User: The target is 8-oxo-dGTP diphosphatase from Spirochaetota.

Target sequence: MNINSKVRYISAGLLIKDRKVLVALRKEKLWEFPGGKLESDENNESALIREFQEEMSIAVKPVEEVASVEIDNNDNSVDIFIFILVTGDPAGIQLKVHSEYKFVSIDELRNLELCVPDKILINDNVEALKKYID

Starting nanobody, numbered sequentially: QVQLQESGGGLVQAGGSLRLSCAVSGSTVSLYVMDWYRQAPGKQRELVASLFSSGKTNYADSVKGRFTITRDNAKNTVYLQMNSLKPEDTAVYYCHALPKGVIIRGSNLNYWGQGTQVTVSS

Predicted complex (target, then binder):
């Protein structure tokens, strides 16, 4: 048994506007909440601020941690996703990585082809998420 | 409400061993990512070991091969077995728990114990 698994920490942002949440389309044609891996000397909040600037060209302010998702990968690695509520002005969005973005309701999220961690978050937590969005 | 209580710290000679315990109340320990952190005087708190809900583990390079994190589900307790202790392991050790899923708005995603002092003398 390998007693030291590889671990990656990822922060993802929930940017709310008018009871809808920002999702962005990856090149693989899967929707996600924007975010990315922590770099050295970063915490979840600083990583997320950097990722929104890099990926969407906007400044965001982290407000509160909403959720975590553990992905147990078959290659003896673990991904830990931390989902954080953020505020920011979406009027300035310019995509650098994603092909498309939109704001969707929780009900619309259930019908999107989501990346695995985002799908896990939605499938198990719809009612709890509505309290953050609605 | 999840609560974490550490025990098992103390003074030990270099080369010795200690086992820290973290008793979890208010929830089931296997549902969490359980971590040990430590903080030496004048330094930032650092992650020492993680035990994921899946059972997988990860260790900081500075303790790999010397420290072992384990879980006893029947006692709802996490342990940190510390062997071959060095003076640089001297720190307050904190138990930490990360829940999975969406938390109630306004609550905390991170649960911390109060800490237990480990002092390793040369």

Advisor: All structures and binding outcomes here are computer predictions, not measurements.

User: The first design changes the binder's F to W at position 52 and Y to E at position 59, both in CDR2. F52 rests against target V7, V78 and I80, and Y59's backbone hydrogen-bonds to target N4. What happens?

Advisor: Predicted binding is greatly reduced, and no reliable pose emerges. Tryptophan may crowd that hydrophobic patch, but either substitution could be responsible.

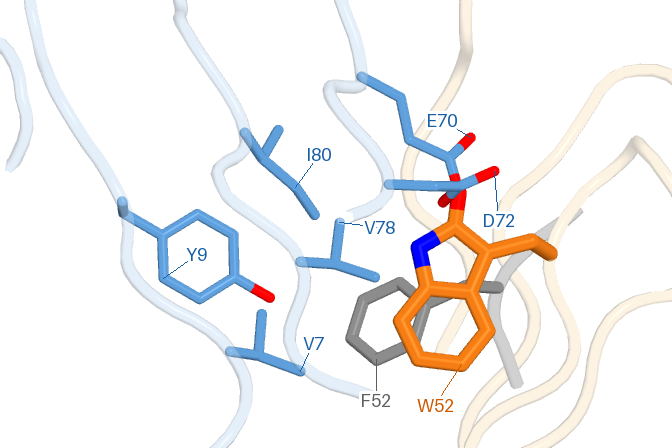
F to W at position 52 near target V7, V78 and I80, with the old side chain gray, the new one orange and target residues blue. Here and below, any dashes link polar atoms that lie close in one sampled model; the description keeps to bonds found in a majority of the models.

User: What about L to Y at position 109, in CDR3? The leucine touches target E65, A67 and I82.

Advisor: The modelled interface deteriorates sharply, leaving the binder's placement uncertain. Tyrosine's bulk or hydroxyl may suit this spot poorly.

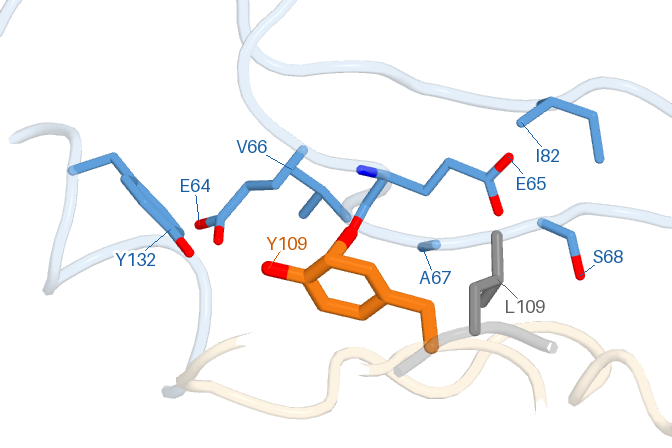
L to Y at position 109, with target E65, A67 and I82.

User: And S to I at position 54 with I to V at position 104? S54 touches target D72 and bonds to E70 through its backbone, while I104 only grazes target Y132.

Advisor: This design is predicted to bind worse. I54 keeps those contacts and also leans on E70, V104 still grazes Y132, and binder I103 stops packing against target V66. A hydrophobic group between acidic residues may be unfavorable, though neither substitution is tested alone.

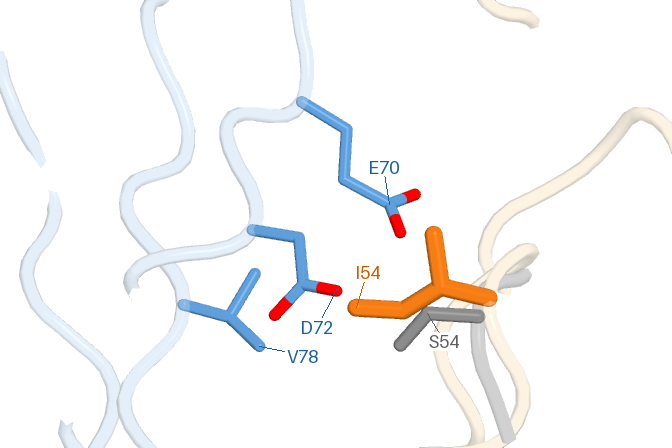
S to I at position 54, with target E70 and D72.

User: How about L to F at position 98? This CDR3 leucine lies against target S68 and I82.

Advisor: Predicted binding is much reduced, with no dependable pose. The rigid ring may not fit where leucine does.

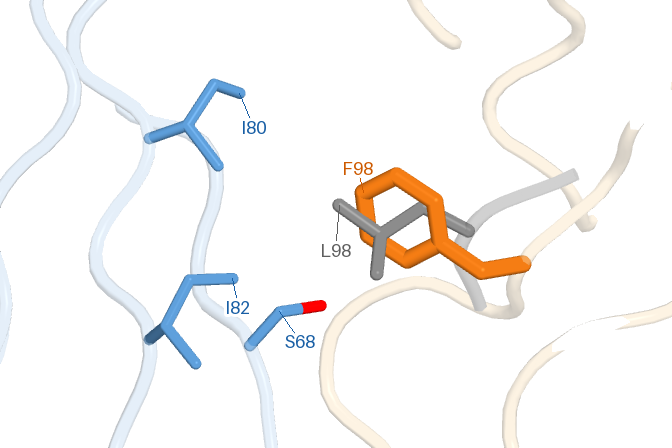
L to F at position 98, with target S68, I80 and I82.

User: What does I to P at position 103 do? I103 sits against target V66, pairs backbones with it, and makes a backbone hydrogen bond to target Y132.

Advisor: The design is predicted to bind far worse and has no trustworthy pose. Proline lacks an amide hydrogen, so it probably disrupts the backbone pairing.

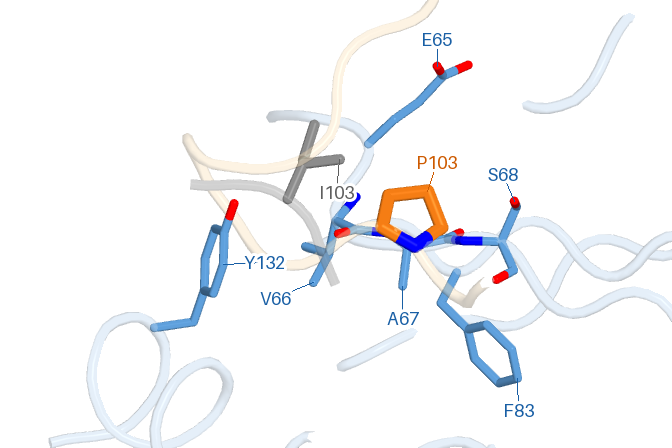
I to P at position 103, overlaid on the earlier pose near target V66 and Y132.

User: And F to I at position 52, where the ring meets target V7, V78 and I80?

Advisor: The modelled interface deteriorates severely, and the pose is unresolved. Hydrophobicity alone seems insufficient, so the patch may need phenylalanine's size and flat shape.

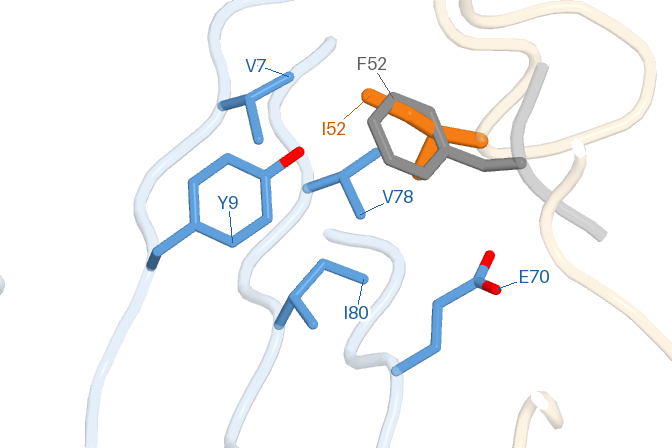
F to I at position 52, overlaid on the earlier pose near target V7, V78 and I80.

User: What about S to T at position 53 with S to R at position 54? Both serines hydrogen-bond to target E70, and S54 touches target D72.

Advisor: Predicted binding is improved, making this the working design. T53 keeps its hydrogen bonds and adds packing against E70, while R54 touches D72 but loses the backbone bond to E70. The added methyl or the positive charge near these acids could explain the gain.

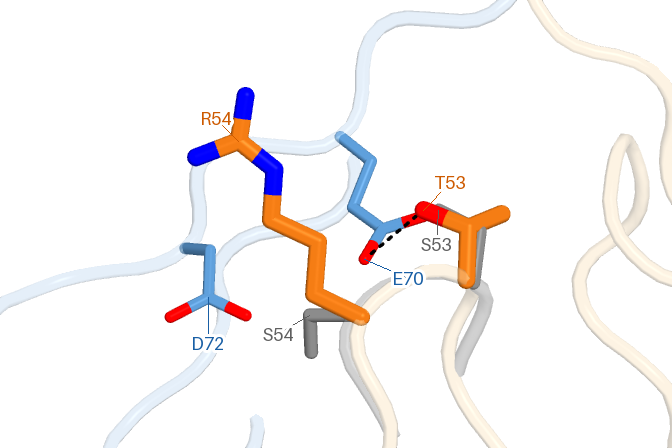
S to T at position 53 and S to R at position 54, with target E70 and D72.

User: From there, what about L to T at position 109, next to target E65, A67 and I82?

Advisor: It is predicted to bind much worse. T109 makes no lasting contact, and binder R105 loses a hydrogen bond to the backbone of target Y132. Threonine is probably too short and polar to replace leucine.

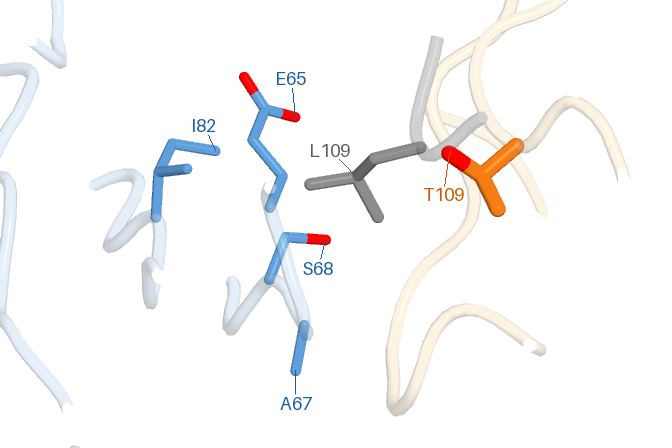
L to T at position 109, with target E65, A67 and I82.

User: And R to Q at position 54, where arginine touches target D72?

Advisor: Predicted binding is strongly reduced, without a credible pose. Losing the positive charge may contribute, but uncharged serine and isoleucine both allow a pose in earlier designs, so that is not the whole explanation.

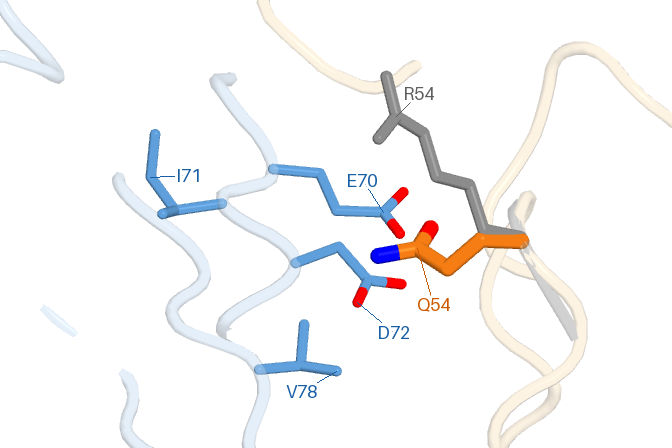
R to Q at position 54, overlaid on the earlier pose near target E70 and D72.

User: How about F to W at position 52 with P to K at position 99? F52 covers target V7, V78 and I80, and P99's backbone bonds to target S68.

Advisor: The modelled interface deteriorates greatly, and the binder cannot be placed reliably. Both designs containing W52 fare badly, which casts suspicion on it, but each has a second substitution.

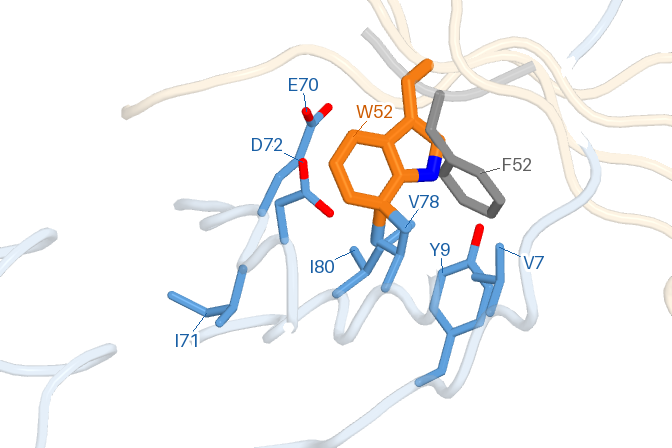
F to W at position 52, with target V7, V78 and I80.

User: What about P to F at position 99, with its backbone bond to target S68?

Advisor: The modelled interface improves, and this becomes the working design. F99 keeps that bond. Binder R54 gains a salt bridge with target D72 and a backbone bond to E70, while binder R105 loses its bond to Y132's backbone. The ring adds no target contact, so the benefit may come through loop shape.

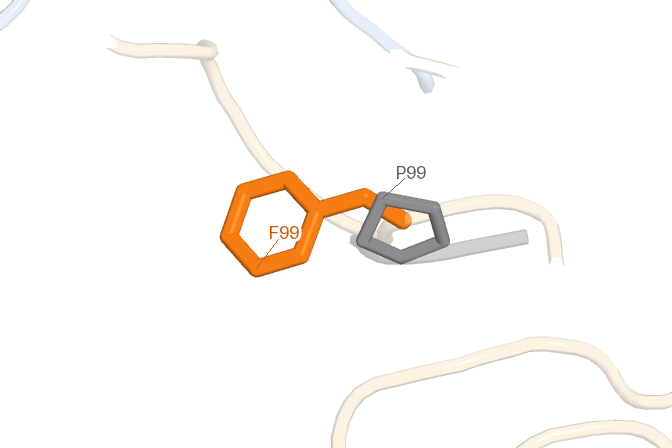
P to F at position 99, with no target residue close enough to draw.

User: And K to L at position 56? This CDR2 lysine touches target S5 and V78, forms a salt bridge with D72, and hydrogen-bonds to the backbones of N73 and S77.

Advisor: Predicted binding is reduced. L56 touches only target N76 and V78, although binder V102 gains contact with target Y132. The likely cost is losing the charged amine behind those polar bonds.

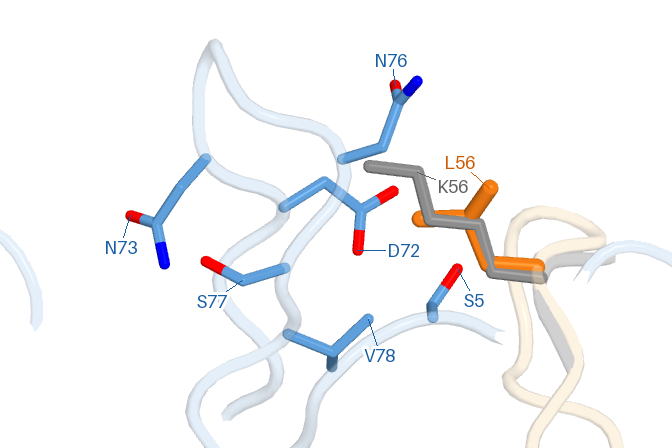
K to L at position 56, with target D72, N73, N76, S77 and V78.

User: What about K to I at position 100, where lysine lies against target E70?

Advisor: This is predicted to bind better and becomes the working design. I100 still touches E70. Binder V102 gains packing, and I103 a backbone bond, with target Y132. However, R54 loses its salt bridge and backbone bond, and V102 its bond to target N125. The lysine has no salt bridge to lose, and isoleucine may steady the loop, but these mixed changes give no clear explanation.

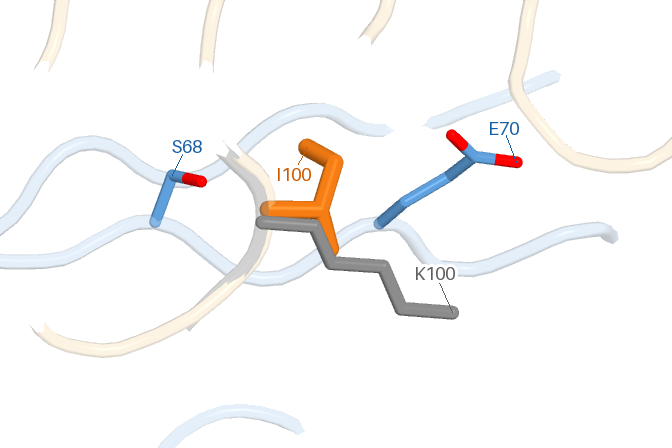
K to I at position 100, with target S68 and E70.

User: And I to Q at position 103, which contacts target V66 and Y132?

Advisor: The modelled interface deteriorates. Q103 keeps the V66 contacts and adds a hydrogen bond to target E64, but loses the bond to Y132. Binder V102 also leaves Y132, and L109 trades target I82 for V66. The new polar bond apparently cannot make up for the disturbed hydrophobic packing.

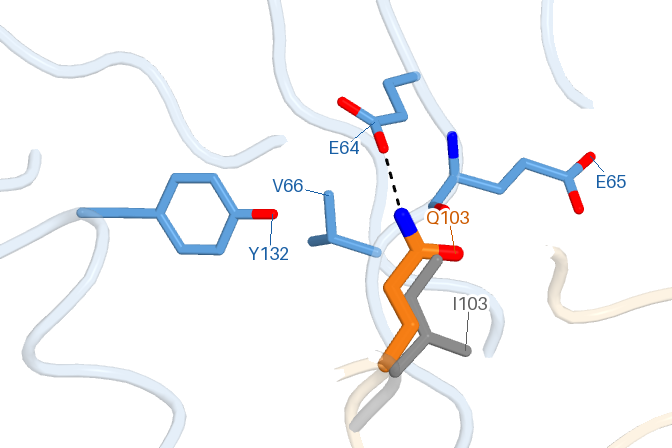
I to Q at position 103, with target E64, V66 and Y132.

User: What about R to H at position 105 with L to F at position 109? R105 rests on target Y132, and L109 on target E65, A67, S68 and I82.

Advisor: Predicted binding is greatly reduced. F109 keeps leucine's contacts, but H105 merely brushes target K131. Binder V102 loses target L129 and Y132, and I103 its bond to Y132, although R54 and G101 gain backbone bonds. CDR3 appears to loosen from the target's C-terminal helix, and either substitution could cause that.

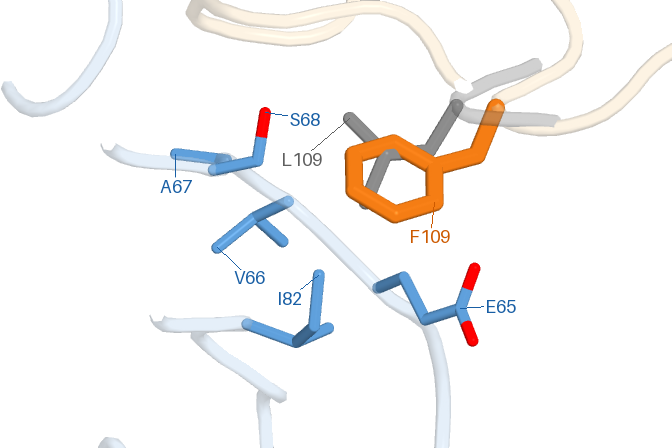
L to F at position 109, with target E65, A67, S68 and I82.

User: Which design is best overall, and what does this target want?

Advisor: The best carries T53, R54, F99 and I100, and is predicted to bind far better than the start, with a confidently modelled interface.

Its sequence: QVQLQESGGGLVQAGGSLRLSCAVSGSTVSLYVMDWYRQAPGKQRELVASLFTRGKTNYADSVKGRFTITRDNAKNTVYLQMNSLKPEDTAVYYCHALFIGVIIRGSNLNYWGQGTQVTVSS

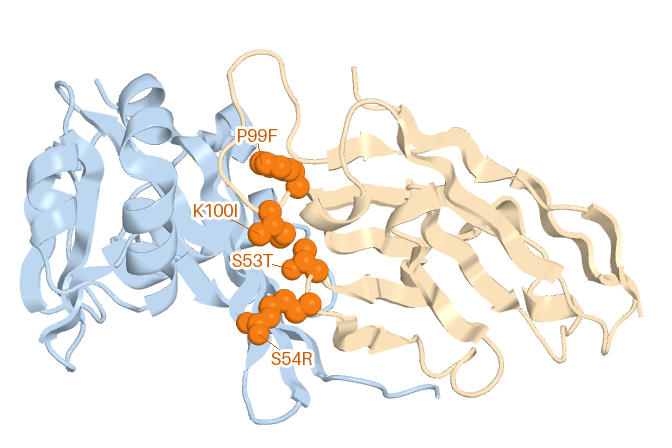
The final complex, with the target pale blue, the binder pale orange and the changed side chains as orange spheres.

In the binder's CDR2, the predictions favor phenylalanine at 52 against target V7, V78 and I80, threonine and arginine together at 53 and 54 beside E70 and D72, and lysine at 56 for its salt bridge and backbone bonds.

In CDR3, they favor leucines at 98 and 109 against target I82, phenylalanine at 99 and isoleucine at 100. Binder G101 and I103 pair backbones with target S68 and V66, while V102, I103 and R105 engage the helix around Y132.

They argue against reshaping F52, an aromatic ring at 98, tyrosine or threonine at 109, glutamine at 54, leucine at 56, and proline or glutamine at 103.